# Substitutions in a minibinder against a putative nucleotidyltransferase

The target is a putative nucleotidyltransferase from bacteria.

Target sequence: MRTLAEIQQILRNYQPELKSKYGIERLALFGSYARQEQTDESDIDILVELGQQPLGMRYLEFAAELETILQHKVDLVSRRAIKPQYFQAIEQDLTYV

Starting binder sequence: MSREELFRLILEEFSRALREARSPHLPRIRAAMQEIIDRRDALPAQRIAKRVKRIPGITEEEKEIARLFFRRLGVVLEMEQ

Predicted starting complex, target first:
């Protein structure tokens, strides 16, 4: 299994391409990887922050591309899909790419 | 189509997949899927999906069905913004 720092570096290397292709602004890790409690069975929890345009149907394509880049299963969450009261619960645990 | 109707169709699609996989966990996973729909938020949804994937005895096929359900709901929830 990869560490938080390794995943950050991999995503950082791809970030210009992902920003160009999908219009994302920021990516963050949360969940077990961000807490460094992951196992080999843990899926990578990724939060995406979008600019002015939503991903729409490309959400599925983006999630699949992240899995290809990371060679691991990814649970993708969009900041737009999170109500403020729930976001407060993870805000301190986010590790931005 | 209404969002309620769309959620119902997605739930039935994945319930059918679990029946075809002969999942002994079908009632439990279906209830979790309904809970995700009721909460209408990607973070409670992620926590519930994680709980499903850790059910003792769950197979990789059942985990993949749960992943696909969560991802499909991600599309709908992101569009609701």
């Amino acid at each position: 299994m990869r560490t938080l720092a390794e995943i950050q570096q991999i995503l950082r290397n791809y970030q210009p391409e992902l920003k160009s292709k999908y219009g994302i602004e920021r990516l963050a890790l949360f969940g077990s990887y961000a807490r460094q409690e992951q196992t080999d069975e843990s899926d990578i929890d990724i939060l995406v922050e979008l600019g002015q345009q939503p991903l729409g149907m490309r959400y599925l394509e983006f999630a699949a591309e992240l899995e290809t880049i990371l060679q691991h299963k990814v649970d993708l969450v969009s900041r737009r899909a999170i109500k403020p009261q729930y976001f407060q619960a993870i805000e301190q645990d986010l590790t931005y790419v | 189509m209404s969002r309620e109707e769309l959620f119902r169709l997605i739930l039935e699609e994945f319930s059918r997949a679990l029946r075809e996989a002969r999942s002994p966990h079908l009632p439990r996973i279906r209830a979790a899927m309904q809970e995700i729909i009721d909460r209408r938020d990607a973070l409670p949804a992620q926590r519930i999906a994680k709980r499903v994937k850790r059910i003792p005895g769950i197979t990789e096929e059942e985990k993949e069905i749960a992943r696909l359900f969560f991802r499909r709901l991600g599309v709908v929830l992101e569009m609701e913004q």

Every structure here is computed, and every binding outcome is inferred from those predictions rather than measured.

## Round 1: L77V

Binder L77, in helix 4, only grazes target A81. Would L77V change predicted binding relative to the starting design, our initial reference?

Result: Yes, predicted binding is far weaker, and the reference stays.

V77 also grazes target A81, and binder Q81 now rests against that residue. These contacts do not explain the loss, though valine's lower preference for helices may contribute.

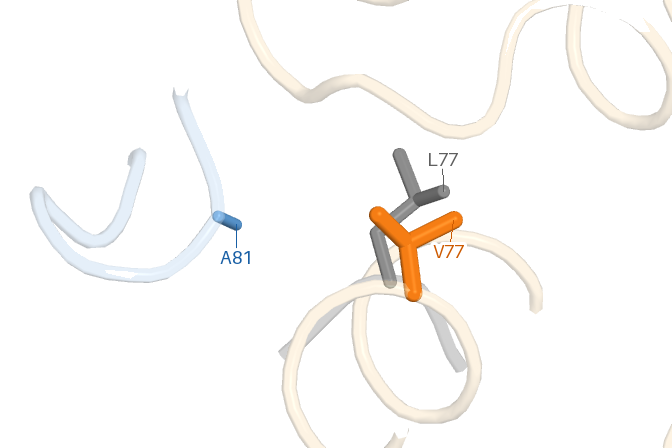
L77V beside target A81, with the old side chain in gray, the new one in orange and the target in blue. Throughout, dashed lines are the polar contacts of just the one model drawn; the text follows the consensus of the predictions, so the two can differ.

## Round 2: G74F

Binder G74, in helix 4, makes faint contact with target Y59. Is the effect of G74F on predicted affinity positive, negative, or null?

Result: Negative. Glycine stays.

F74 lies against target Y59, so an added aromatic contact need not help. The ring may be too bulky for helix 4 to sit comfortably.

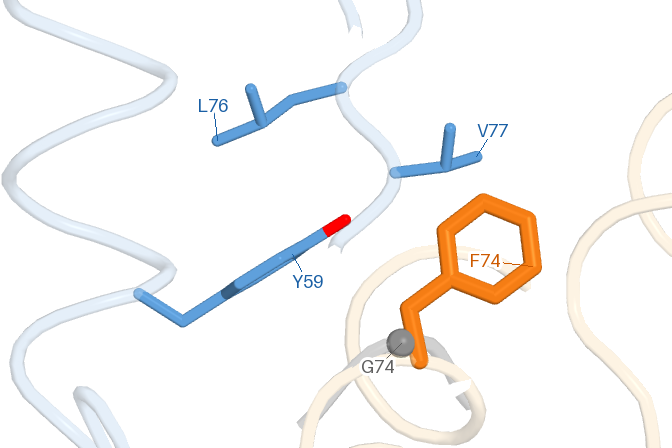
G74F with target Y59, L76 and V77.

## Round 3: Q46N

Binder Q46, in helix 3, leans on target F30 and hydrogen-bonds to target D45. Does Q46N improve predicted recognition of the target?

Result: Yes, predicted recognition improves, and this variant becomes the reference.

N46 keeps both interactions, while binder R71 gains contact with target Y59. Asparagine carries the same amide on a shorter side chain, which may fit the gap better and give up less freedom on binding.

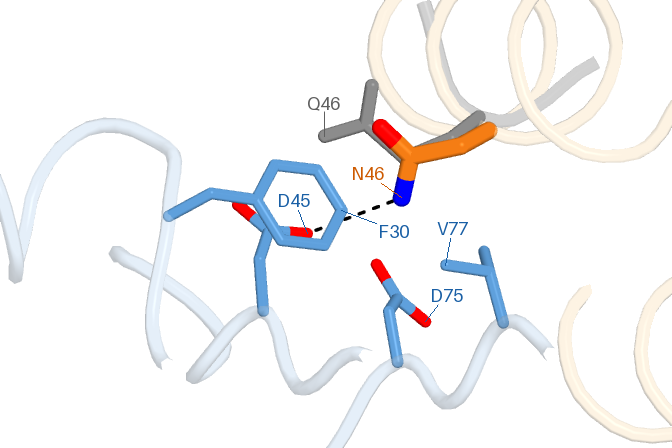
Q46N with target F30, D45, D75 and V77.

## Round 4: E78S

Binder E78, in helix 4, nestles among target P54, L55, S78 and R80 and hydrogen-bonds to the target backbone at L55 and G56. Is modelled binding diminished in the E78S variant?

Result: Yes, it is diminished in the model. Glutamate stays.

The serine touches only target Y59. It is probably too short to reach the backbone groups that hold the carboxylate.

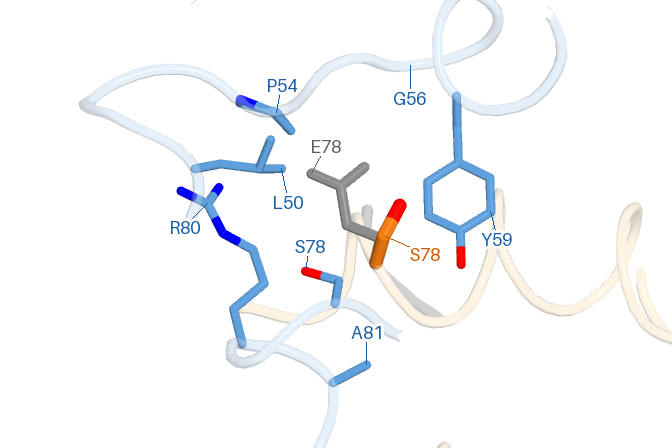
E78S with target residues including P54, G56, Y59 and R80.

## Round 5: R40Y

Binder R40, in the loop before helix 3, hydrogen-bonds through its backbone to target K83. Would R40Y be expected to bind any differently from the reference?

Result: Yes, it is expected to bind more weakly and is set aside.

Y40 merely brushes target K83, without the hydrogen bond. Binder R71 and M79 also lose contact with target Y59 and G56, respectively. Since the missing bond involves the backbone, tyrosine may act by shifting the loop.

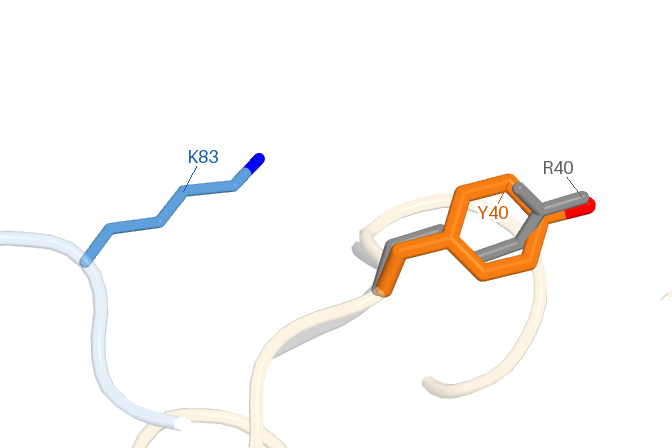
R40Y beside target K83.

## Round 6: G74R

Binder G74 has no side chain and only skims target Y59. Is the computed effect of G74R on affinity positive, negative, or null?

Result: Negative. The reference keeps G74.

R74 contacts target Y59 and forms a salt bridge with target D75, which gains a hydrogen bond from binder N46 but loses its bridge to binder K53. Binder R67 switches from target D43 to E67, and binder R71 leaves target Y59. The new interactions seem to displace existing ones, and, as with phenylalanine, bulk may be the problem.

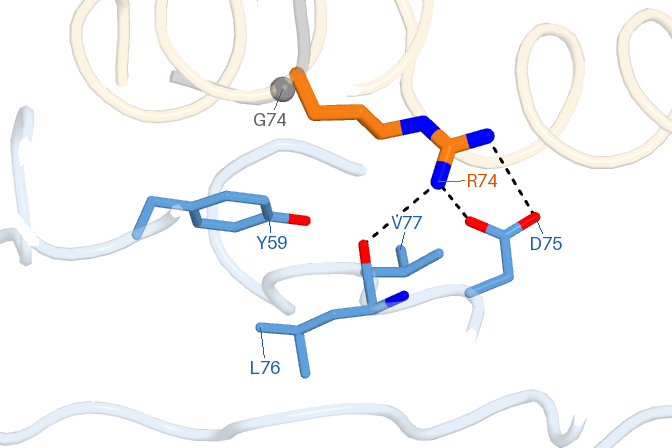
G74R with target Y59, D75, L76 and V77.

## Round 7: D41W

Binder D41, in the loop before helix 3, sits against target I82, K83 and Y86 and hydrogen-bonds to the K83 backbone. Does D41W confer better predicted recognition?

Result: No, predicted recognition worsens greatly. Aspartate stays.

W41 touches the same residues plus target A81, but lacks the hydrogen bond. Binder R39 and R40 lose their bonds to target Y86 and K83, and binder N46 leaves target F30. Binder V75 and Q81 gain contacts, but extra touching surface apparently cannot replace the loop's polar network.

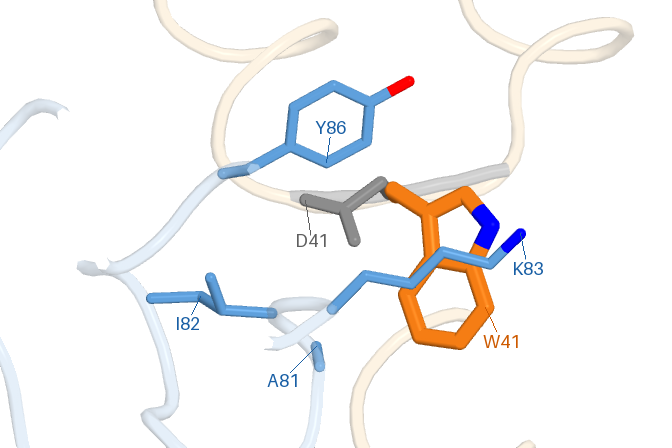
D41W with target A81, I82, K83 and Y86.

## Round 8: D41L

Leucine resembles binder D41 in shape but is nonpolar where the aspartate meets the backbone of target K83. Is predicted binding diminished in the D41L variant?

Result: Yes, predicted binding falls sharply, and the reference is unchanged.

L41 still touches target K83 and Y86 but loses target I82 and the hydrogen bond. The backbone bonds from binder R40 and A42 to target K83 and A81 also disappear. This suggests that the carboxylate helps organize its neighbors, and that similar shape is not enough.

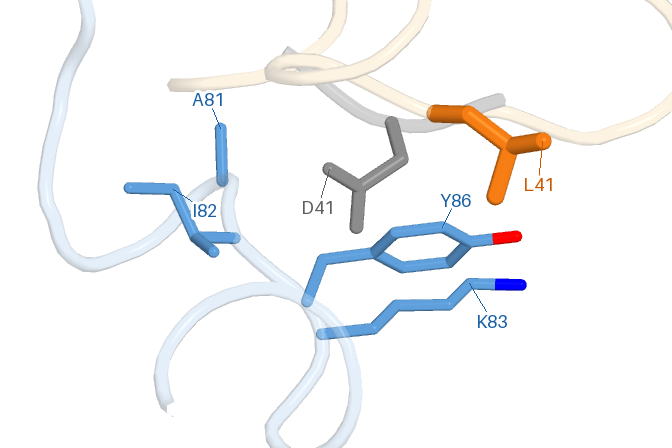
D41L with target A81, I82, K83 and Y86.

## Round 9: K53R

Binder K53, in helix 3, forms salt bridges with target D43 and D75. Would K53R bind any differently from the reference in the model?

Result: No, modelled binding is essentially the same. Lysine stays.

R53 keeps both bridges and rests against target D43, while binder R71 loses contact with target Y59 and L60. Either positive side chain seems able to serve this acidic patch.

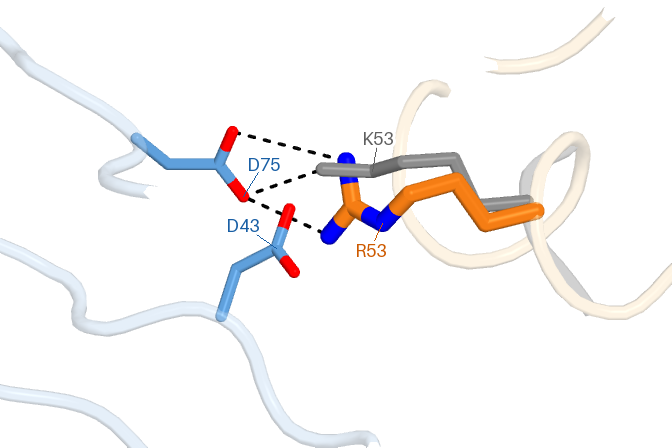
K53R with target D43 and D75.

## Round 10: E78R

Binder E78 holds the target backbone at L55 and G56, close to target R80. Is the effect of the charge reversal E78R on predicted affinity positive, negative, or null?

Result: Strongly negative. The reference keeps E78.

The variant cannot be placed reliably on the target, so its contacts are unknown. Arginine cannot accept hydrogen bonds as glutamate does and may repel target R80, which could explain why it fares worse than serine.

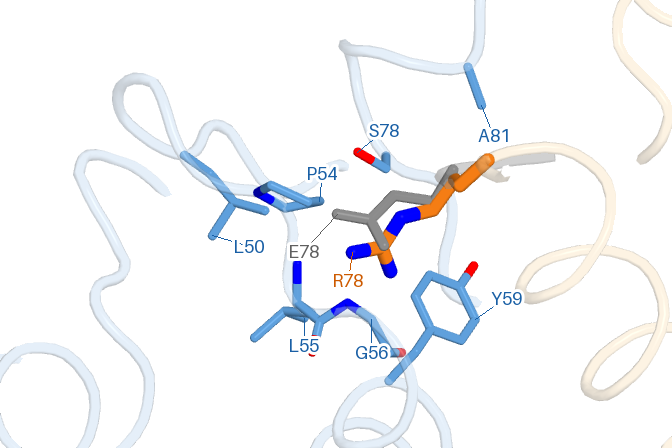
E78R laid onto the earlier design's pose, with target residues including P54, L55, G56 and Y59.

## Round 11: D41G

D41G removes the binder side chain that meets target I82, K83 and Y86. Does it improve computed recognition of the target?

Result: No, computed recognition is far worse. Aspartate stays.

G41 makes only glancing contact with target A81. Binder R40 loses its bond to target K83, and binder E78 no longer lies against target L55. Glycine adds no bulk, so crowding alone cannot explain the losses at this position; the missing carboxylate is the likelier common cause.

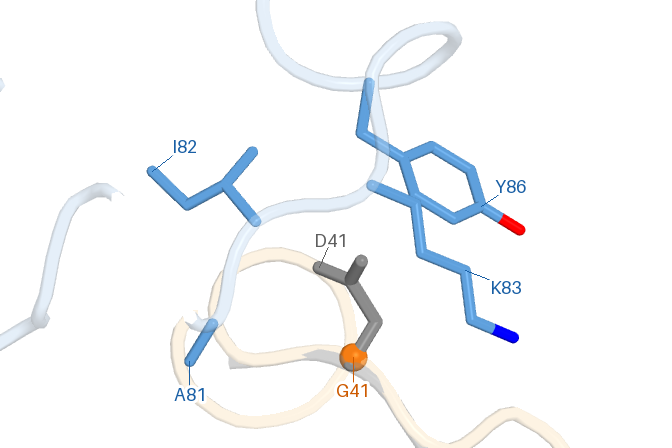
D41G with target A81, I82, K83 and Y86.

## Round 12: P44G

Binder P44, near the start of helix 3, rests on target Y86. Is binding expected to diminish in the P44G variant?

Result: Yes, it is expected to diminish. Proline stays.

G44 has no lasting target contact. Binder R39 touches target Y86 without hydrogen-bonding to it, binder R40 loses its bond to target K83, and binder R67 trades target D43 for E67. Proline probably offers the tyrosine a nonpolar surface while stiffening the start of the helix.

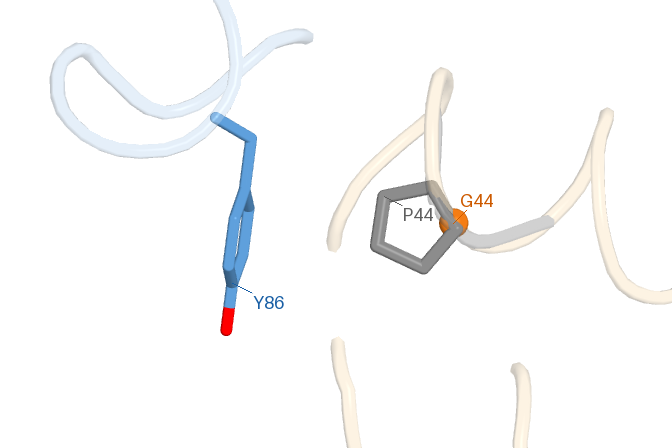
P44G beside target Y86.

## Round 13: I36A

Binder I36, in helix 2, makes no consistent contact with the target. Would I36A leave predicted binding any different from the reference?

Result: Yes, predicted binding is stronger. The new reference carries both Q46N and I36A.

A36 makes no consistent contact either, so the interface does not explain the gain. Alanine favors helices and might help the binder settle into a suitable shape.

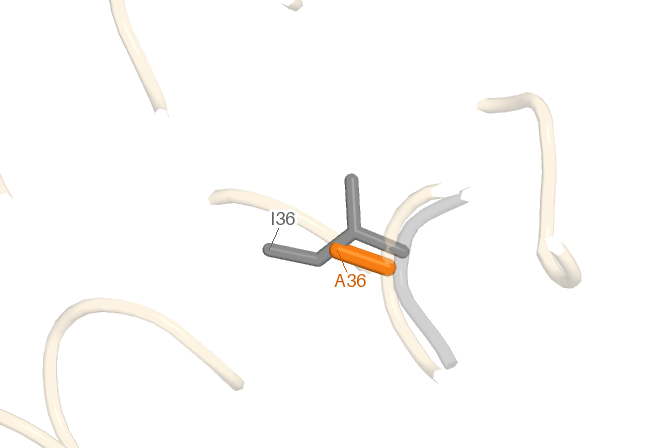
I36A, with no target residue near enough to be drawn.

## Round 14: R22G

Binder R22 lies in a loop and does not engage the target. Is the effect of R22G on modelled affinity positive, negative, or null?

Result: Essentially null. The reference keeps R22.

G22 also stays clear of the target, which probably explains why losing the charge and adding flexibility matter little.

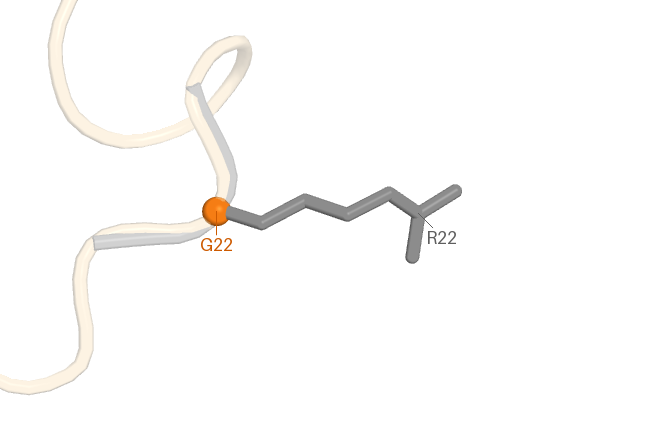
R22G, with no target residue close enough to show.

## Round 15: R39E

Binder R39, in helix 2, hydrogen-bonds to target Y86. Does R39E confer improved recognition in the prediction?

Result: No; predicted recognition is about the same, and R39 stays.

E39 only brushes target K83 and Y86. The arginine's hydrogen bond therefore appears dispensable, and its loss is unlikely to be the main problem with D41W or P44G.

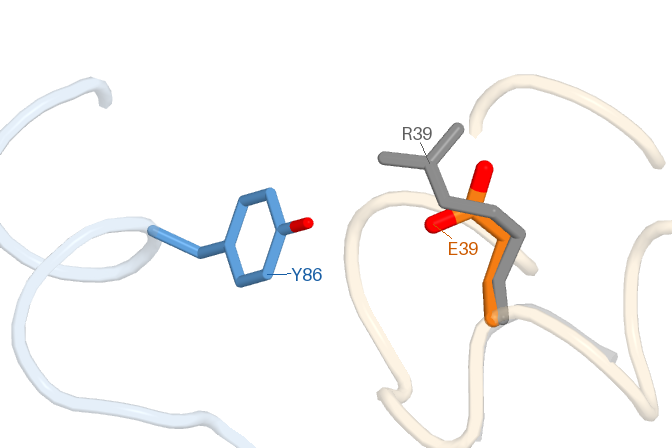
R39E beside target Y86.

## Round 16: D41Y

D41Y puts a ring bearing a hydroxyl where binder D41 touches target I82 and Y86 and bonds to the target K83 backbone. Is predicted binding diminished?

Result: Yes, predicted binding is greatly diminished. The reference stands.

Y41 contacts target K83 and Y86, but its hydroxyl does not recover the hydrogen bond. Binder R39, R40 and N46 lose the same interactions as with tryptophan. The site seems to need a compact, precisely placed acceptor.

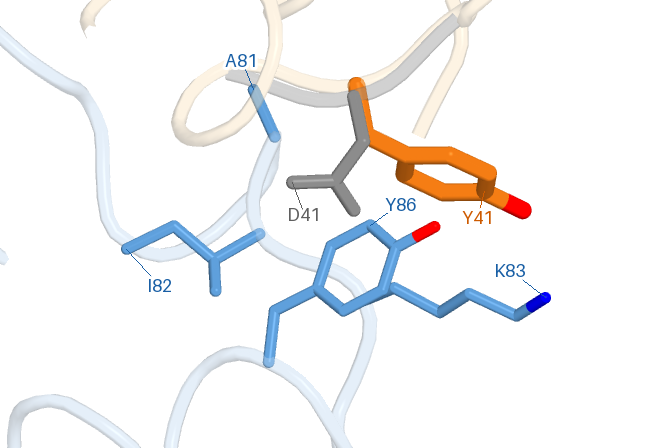
D41Y with target A81, I82, K83 and Y86.

## The design with I36A and Q46N

The best design in the series carries I36A and Q46N, and the predictions rank it far above the start, with a confidently modelled interface.

Final binder sequence: MSREELFRLILEEFSRALREARSPHLPRIRAAMQEAIDRRDALPANRIAKRVKRIPGITEEEKEIARLFFRRLGVVLEMEQ

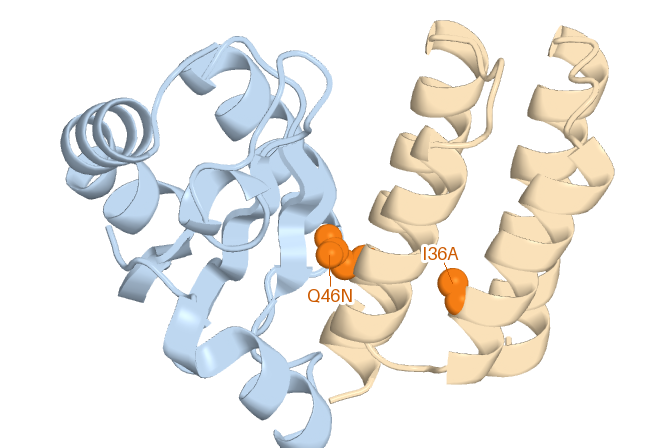
The whole final complex, with the target in pale blue, the binder in pale orange and the side chains of binder A36 and N46 as orange spheres.

## What this target wants from a binder

The predictions favor two carboxylates that hydrogen-bond to the target backbone: binder D41 at target K83, and binder E78 at target L55 and G56. Every replacement tried at either position lowers predicted binding.

In helix 3, they favor binder P44 against target Y86 and the short amide of binder N46 beside target F30 and D45. Lysine and arginine serve about equally at binder position 53, opposite target D43 and D75. Binder L43, R71 and V75 meet nonpolar target surfaces, and binder K50, E64, R67 and R71 add salt bridges, although no substitution tests these positions.

Where direct contact is slight or absent, the predictions prefer alanine to isoleucine at binder position 36, leucine to valine at 77, and glycine to phenylalanine or arginine at 74. They tolerate R22G and R39E. They argue against disturbing the binder loop at R40 and D41, and against adding bulk for new contacts at the expense of well-placed hydrogen bonds and salt bridges.